The binder covers one face of a beta sheet, and the loops around it, on an orphan protein from Pseudomonadota (the sequence may be a single domain of it). This surface mixes aromatic and aliphatic side chains with many charged ones, mostly acidic. The binder is a helical minibinder of 81 residues.

Target sequence: MNQLLNHLEVWKESKTKIFTCEGYRVNITGEFGDSKKSRYIDIDTDKLVARATLWESGELELEAIDIKSEENAIQKSVVTPALWQLDDELNWWLSEIVIY

Starting binder sequence: YSGMDKDDRYVYARQLIKDYNELAAEGRYEEAEEVAEELAEVLGMSVEEVRELLESGELMPLVIMKMRKEMVRRARRERAA

Predicted structure:
Amino acid sequence: MNQLLNHLEVWKESKTKIFTCEGYRVNITGEFGDSKKSRYIDIDTDKLVARATLWESGELELEAIDIKSEENAIQKSVVTPALWQLDDELNWWLSEIVIY
Amino acid sequence: YSGMDKDDRYVYARQLIKDYNELAAEGRYEEAEEVAEELAEVLGMSVEEVRELLESGELMPLVIMKMRKEMVRRARRERAA
Repeated sequence: MNQLLNHLEVWKESKTKIFTCEGYRVNITGEFGDSKKSRYIDIDTDKLVARATLWESGELELEAIDIKSEENAIQKSVVTPALWQLDDELNWWLSEIVIY
Repeated sequence: YSGMDKDDRYVYARQLIKDYNELAAEGRYEEAEEVAEELAEVLGMSVEEVRELLESGELMPLVIMKMRKEMVRRARRERAA
């Protein structure tokens, strides 16, 4: 598996305490796609449906939608070619979800 | 899980749009056409409509909107249950 796509799961595992304490439902896919593999993580809270989608190119889409209003709560498109950049962006995304 | 649900299909469609754009940029038009045909099947749209939206750059925004609506619809159903 591509190093960035594998890191998505490593990051998810590293945040298990937060997910458990907050009571979030968290799901991650395996790789899918043909020419350019992707994975995504979904985090469902009482207020948000959130998705982080990562392609093996390092393209990352960070999203969250307010379930009640249907408004975009989080919307960021970024390229994270290095693991530390991916980690920083995922940490930011989670922090925004937690404080929502 | 016996098939591709709507959430997976919309993420897959976003990948196919990226593939189409890359192939077309490389001049690989026959392969790009095959991707457009698959996009039409995935999205339940005509191939002609897909081509128009790909050429105008409007297909990706449309797919993202559809994905967001599905995510909200699913979340609301689960909370009502």

The binder's first helix lies across the target's Phe32, Tyr40 and Trp55, while its fourth helix runs over the target's Val49, Ile65 and Ile67. Both reach target Arg51. The structures and all effects on binding come from a prediction model, so they are presumably sensible estimates, but nothing here has been measured. Each design is built from, and compared with, the best one so far, called the baseline.

## Design 1: Lys18 to Arg

Changing the binder's Lys18 to Arg is expected to give a stronger binder. The lysine already rests on target Trp55 and forms a salt bridge with target Glu59. Arginine keeps both and also packs against the glutamate, perhaps because its broad, flat guanidinium suits a ring and a carboxylate alike. Nearby, binder Val11 gains contact with target Thr53 and Trp55, and binder Tyr12 with target Asp34. This becomes the baseline.

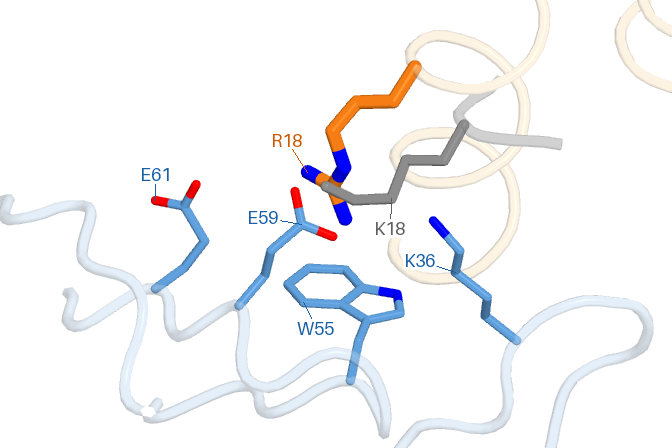
Binder Lys18 (gray) to Arg (orange), with target Lys36, Trp55, Glu59 and Glu61 in blue. Each close-up shows one of several predicted models, with close polar atoms joined by dashes; the text goes by what most predictions agree on, which may be fewer bonds.

## Design 2: Val72 to Ile

With Val72 mutated to Ile, predicted binding is about the same. Either side chain sits on the fourth helix against target Ile65 and Glu70, and the extra carbon finds no new partner. The baseline keeps valine.

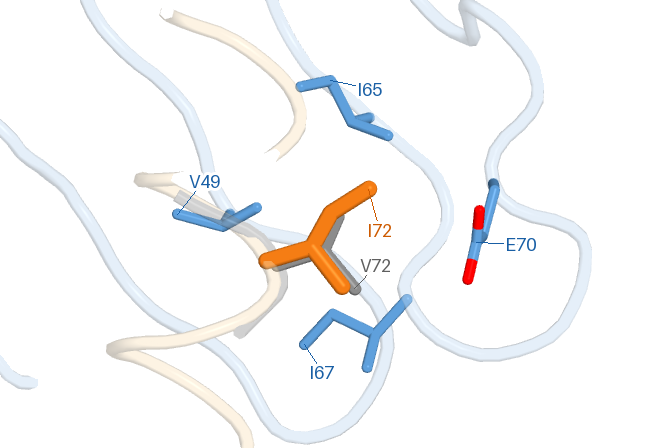
Val72 to Ile, beside target Val49, Ile65, Ile67 and Glu70.

## Design 3: Glu78 to Ala

Mutating Glu78 to Ala leaves the expected binding essentially unchanged. Near the end of the fourth helix, the glutamate pairs with target Arg25 but also lies close to the negative charge of target Asp44. Alanine only grazes Arg25. An attraction and a repulsion disappear together and may roughly cancel. The mutation is not kept.

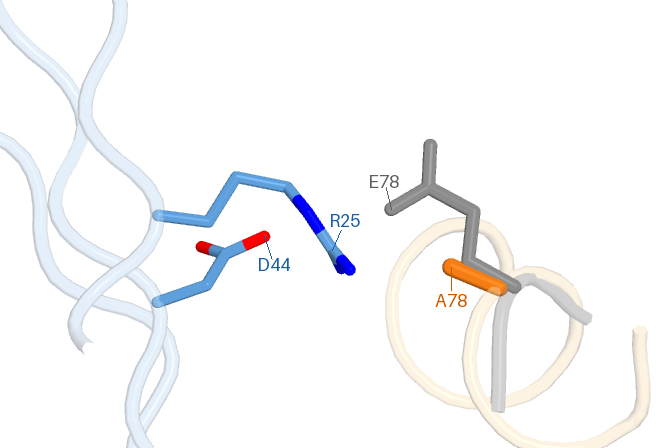
Glu78 to Ala, with target Arg25 and Asp44.

## Design 4: Tyr12 to Ser and Arg74 to Ala

This design combines Tyr12 to Ser with Arg74 to Ala, and is expected to be a weaker binder. The tyrosine lies against the target loop at Gly33 and Asp34, where the glycine leaves room for a ring to approach the backbone. The arginine, on the fourth helix, sits near the similarly charged target Arg51. Neither small replacement holds any contact with the target. This design alone cannot apportion the loss, and both mutations are dropped.

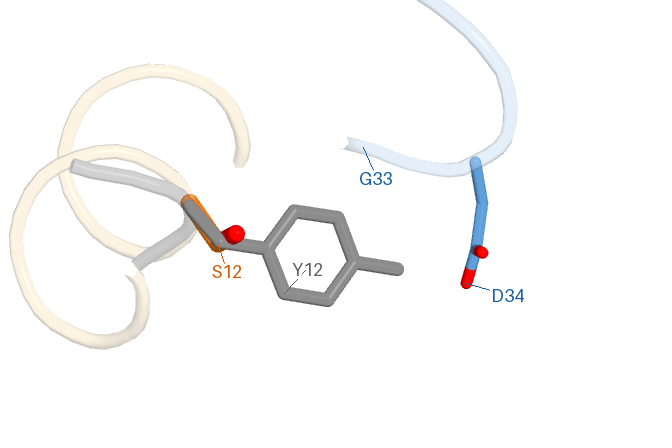
Tyr12 to Ser, next to target Gly33 and Asp34.

## Design 5: Asp5 to Leu

A weaker binder is predicted when Asp5 changes to Leu. The aspartate, in the loop before the first helix, only brushes target Tyr40, and leucine finds no lasting partner. The contacts do not explain the decline, and Asp5 stays.

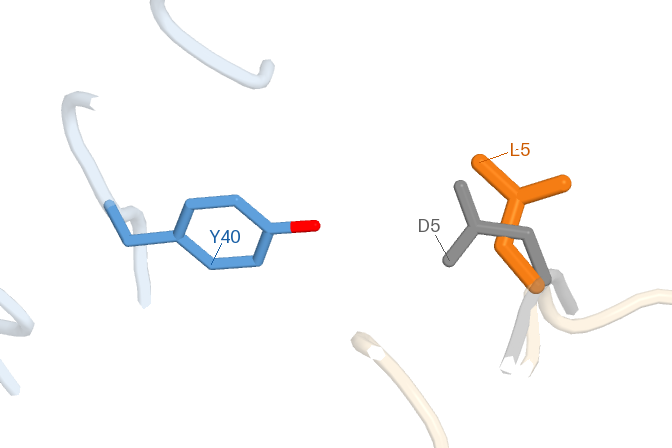
Asp5 to Leu, near target Tyr40.

## Design 6: Arg74 to Ala

On its own, Arg74 to Ala is expected to make a far weaker binder. That is surprising, since the baseline shows this arginine only as an unfavorable neighbor of target Arg51, and alanine simply withdraws from the interface. In the starting design, however, it forms a salt bridge with target Asp44, so its charge may serve that acidic part of the sheet. Why the loss is smaller when Tyr12 to Ser accompanies it is unclear. The arginine is retained.

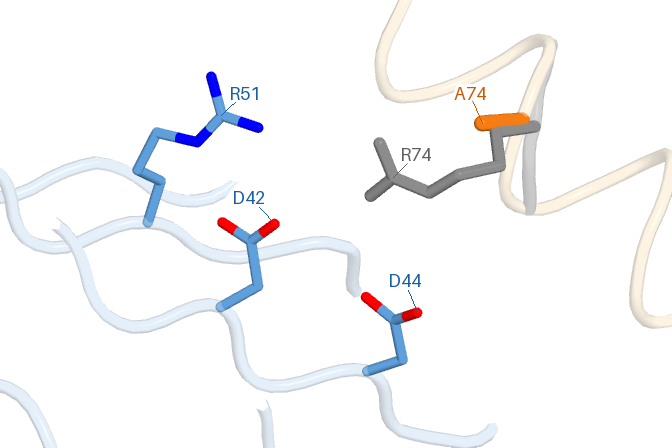
Arg74 to Ala, with target Asp42, Asp44 and Arg51.

## Design 7: Tyr1 to Asn and Arg14 to Gln

Together, Tyr1 to Asn and Arg14 to Gln weaken the predicted binding. The binder's first residue stays clear of the target in either form. Binder Arg14 forms salt bridges with target Glu61 and Glu63, whereas neutral glutamine merely skims target Trp55. Binder Tyr12 also loses its hold on the target loop. The lost charge pairing is the likelier cause, though it is not tested separately, and neither mutation is kept.

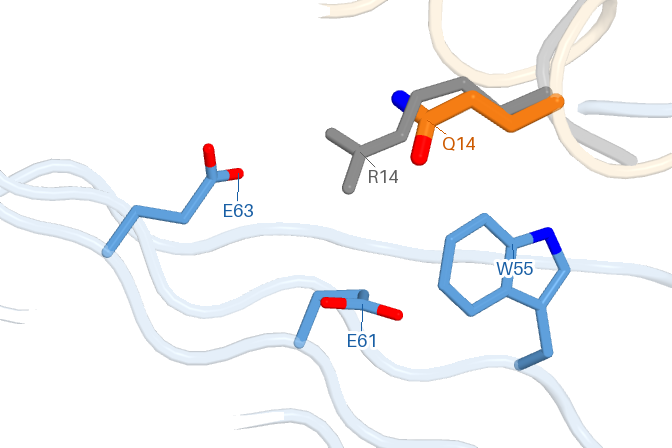
Arg14 to Gln, with target Trp55, Glu61 and Glu63.

## Design 8: Arg18 to Glu

Reversing a charge, Arg18 to Glu, is expected to give a weaker binder. The packing against target Trp55 goes, and the salt bridge to target Glu59 gives way to one carboxylate facing another. Arginine, lysine and glutamate together suggest that this site prefers a positive side chain, ideally one with a broad surface. The baseline keeps Arg18.

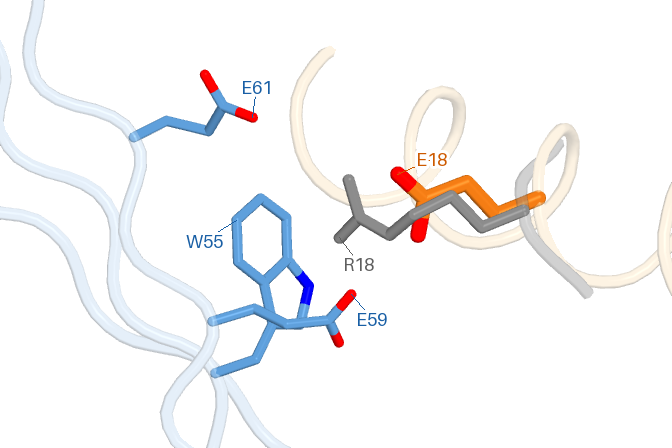
Arg18 to Glu, beside target Trp55, Glu59 and Glu61.

## Design 9: Val11 to Tyr

With Val11 changed to Tyr, the design is expected to be a far weaker binder. The valine projects from the first helix into a cluster of target Phe32, Tyr40, Thr53 and Trp55. With tyrosine the binder cannot be placed reliably, so there are no new contacts to read. The ring is probably too large for the space, and the mutation is discarded.

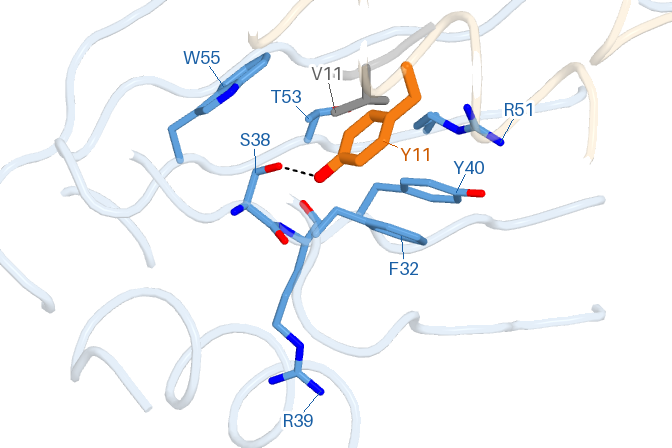
Val11 to Tyr, among target Phe32, Tyr40, Arg51, Thr53 and Trp55.

## Design 10: Val11 to Glu

Mutating Val11 to Glu also produces a large drop in predicted binding, again with no trustworthy arrangement of the complex. Glutamate is smaller than tyrosine, but burying its charge among the target's aromatic rings would be costly. The site seems to need a side chain that is both compact and nonpolar, and valine remains.

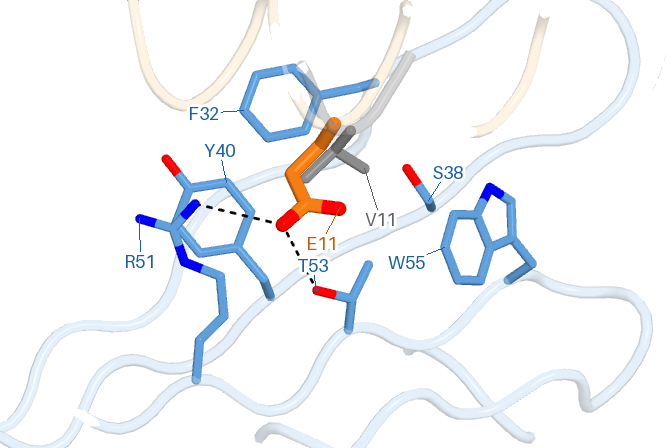
Val11 to Glu, among target Phe32, Tyr40, Arg51, Thr53 and Trp55.

## Design 11: Met71 to Trp and Arg76 to Tyr

Pairing Met71 to Trp with Arg76 to Tyr is expected to yield a much weaker binder. The methionine lies on target Val49, Arg51 and Ile65, and tryptophan spreads further, to target Ala50 and Glu63. The arginine hydrogen bonds to the target backbone at Ile67 and Lys68 and pairs with target Glu70. Tyrosine still reaches that loop but gives up the Lys68 bond and the salt bridge. Crowding by the indole, the lost charge, or both could be responsible. Touching more of the target is evidently not enough, and the baseline stands.

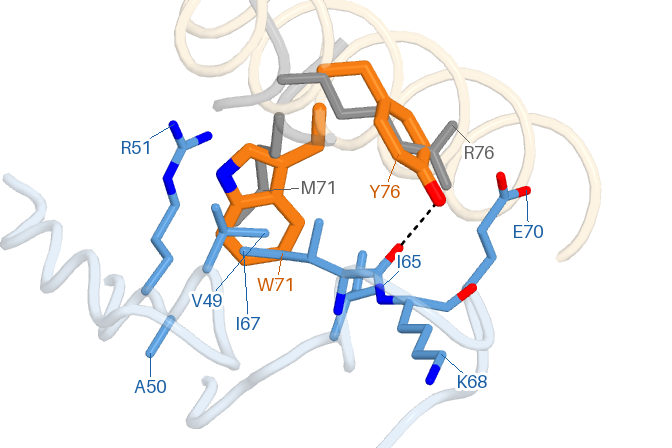
Met71 to Trp and Arg76 to Tyr, with target Val49, Arg51, Ile65, Ile67, Lys68 and Glu70.

## Design 12: Asp5 to Ser and Ala75 to Val

This design combines Asp5 to Ser with Ala75 to Val, and is expected to be a stronger binder. Serine, like aspartate, has only glancing contact with target Tyr40. On the fourth helix, alanine touches target Ile67, whereas valine settles against target Val49. Binder Arg74 also regains its salt bridge with target Asp44, and now neighbors target Arg25 instead of Arg51. Better hydrophobic packing is a plausible reason, but neither mutation can be credited alone. Both enter the baseline.

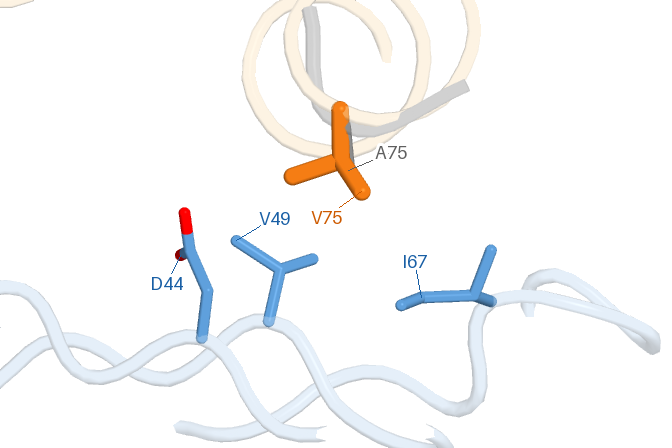
Ala75 to Val, with target Asp44, Val49 and Ile67.

## Design 13: Val72 to His

Changing Val72 to His lowers the expected binding strength. Histidine stays against target Glu70 and adds packing and a backbone hydrogen bond at target Ile67, but it leaves target Ile65. Binder Arg76 also stops packing against Glu70. Since valine and isoleucine both reach Ile65 and fare alike, that nonpolar contact may be worth more than the new bond. Valine stays.

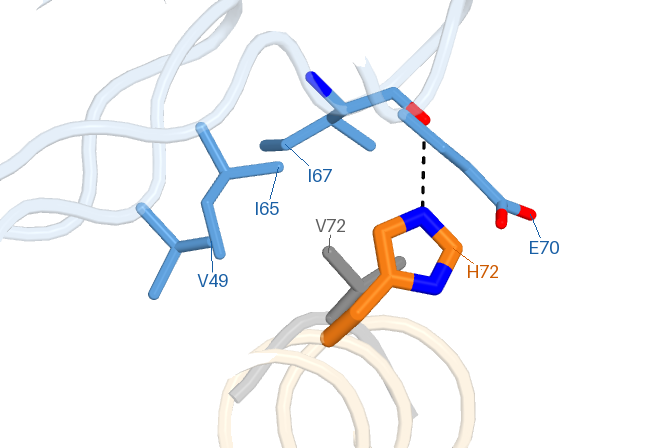
Val72 to His, beside target Val49, Ile65, Ile67 and Glu70.

## Design 14: Met67 to Ser

A stronger binder is expected from Met67 to Ser. The methionine, on the fourth helix, only brushes target Arg51 and Glu63, and serine keeps just the faint contact with Arg51. Elsewhere, binder Met4 now meets target Phe32, and binder Arg14 lies against target Trp55. Removing a long side chain that does little may let the helices seat better, although the local contacts do not establish this. Ser67 joins the baseline.

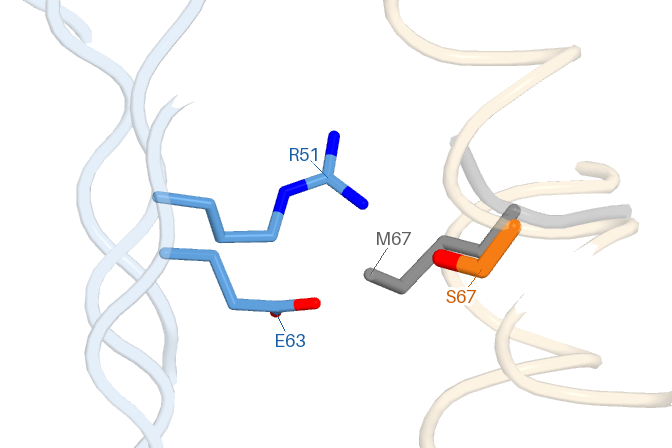
Met67 to Ser, near target Arg51 and Glu63.

## Design 15: Asp8 to Tyr

With Asp8 mutated to Tyr, the design is expected to bind more weakly. Both side chains touch target Phe32, but the aspartate's hydrogen bond to target Tyr40 is exchanged for one to the backbone of target Gly33. Binder Met4 and Val11 lose contact with Phe32, and binder Tyr12 with Gly33, suggesting that the new ring displaces its neighbors. The baseline keeps Asp8.

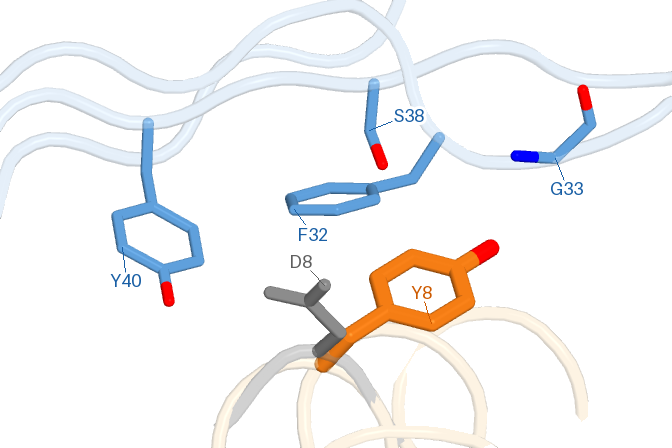
Asp8 to Tyr, with target Phe32, Gly33, Ser38 and Tyr40.

## Design 16: Met4 to Phe

Met4 to Phe is predicted to make a weaker binder. From the binder's opening loop, either residue rests against target Phe32, so the contacts offer no explanation. Flexible methionine may simply fit more easily than a rigid ring, and it is retained.

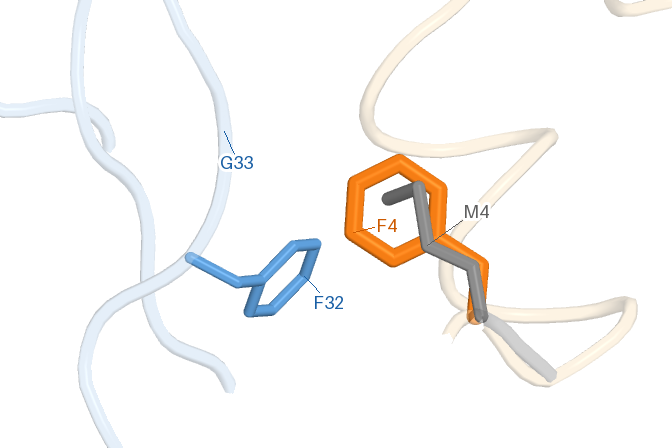
Met4 to Phe, next to target Phe32 and Gly33.

## Design 17: Val75 to Arg and Glu78 to Tyr

Mutating Val75 to Arg and Glu78 to Tyr gives what is expected to be a weaker binder. The arginine keeps valine's contact with target Val49, extends to target Asp44 and Ile67, and hydrogen bonds to the backbone of target Thr45. Meanwhile, binder Arg79 loses its bonds to the target backbone at Thr45 and Asp46, and the tyrosine gives up the salt bridge with target Arg25. Because alanine is tolerated at binder position 78, competition between the binder's arginines is a reasonable suspicion, but the tyrosine is not ruled out. Neither mutation is kept.

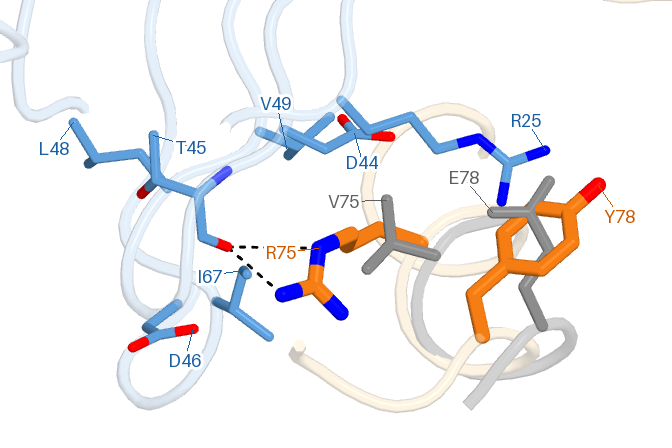
Val75 to Arg and Glu78 to Tyr, with target Arg25, Asp44, Thr45, Asp46, Val49 and Ile67.

## Design 18: Met71 to Val

Changing Met71 to Val is expected to give a far weaker binder. Methionine spans target Val49, Arg51 and Ile65, and with valine the prediction no longer settles on a dependable complex. A short, branched side chain probably cannot reach across this patch, and it is also less comfortable in a helix. Methionine stays.

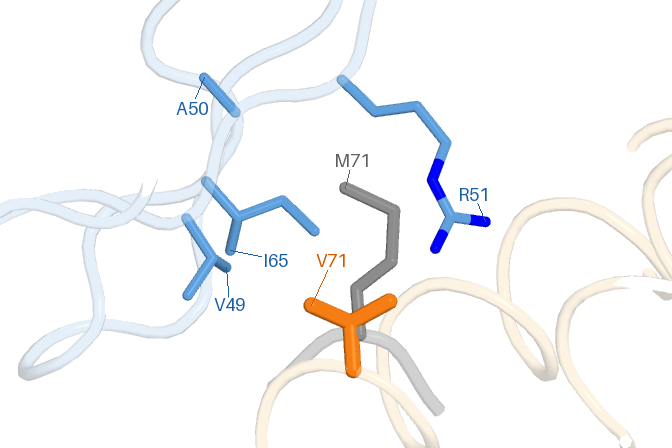
Met71 to Val, with target Val49, Ala50, Arg51 and Ile65.

## What this target wants from a binder

The best overall is design 14, which carries Asp5 to Ser, Lys18 to Arg, Met67 to Ser and Ala75 to Val. It is expected to be a far stronger binder than the start, and its interface is predicted with confidence.

Final binder sequence: YSGMSKDDRYVYARQLIRDYNELAAEGRYEEAEEVAEELAEVLGMSVEEVRELLESGELMPLVIMKSRKEMVRRVRRERAA

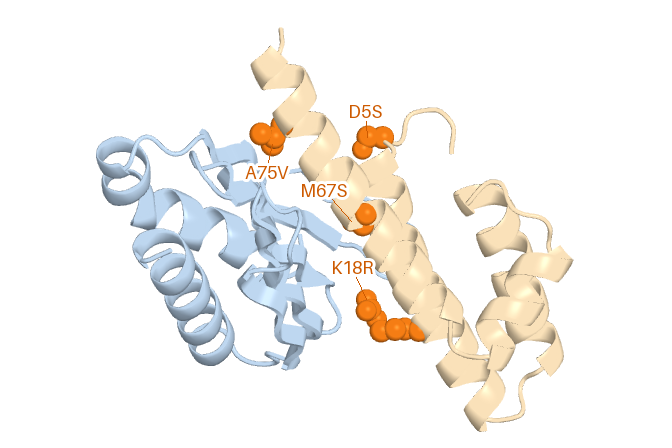
The whole final complex, with the target in pale blue, the binder in pale orange and the side chains that differ from the start as orange spheres.

The predictions favor a well-fitted nonpolar anchor on each contacting helix: compact Val11 in the target's aromatic cluster, and long, flexible Met71 across target Val49, Arg51 and Ile65. Around these, the binder does well with valine or isoleucine at 72, methionine at 4, aspartate at 8 and a small serine at 67. Valine at 75 is favored together with serine at 5.

They also favor positive charge facing the target's acidic residues. Binder Arg18 pairs with target Glu59, and binder Arg74 with target Asp42 and Asp44 in the final complex. Binder Arg14 and Arg76 appear to serve target Glu63 and Glu70 in the same way, though that evidence comes from paired mutations. The binder's Glu78 seems dispensable.

The changes to avoid in the binder, by these predictions, are bulk or negative charge at 11, a short branched residue at 71, loss of the arginine at 74, an acid at 18, leucine at 5, and rings at 4, 8 or 72, even where a ring offers a new contact.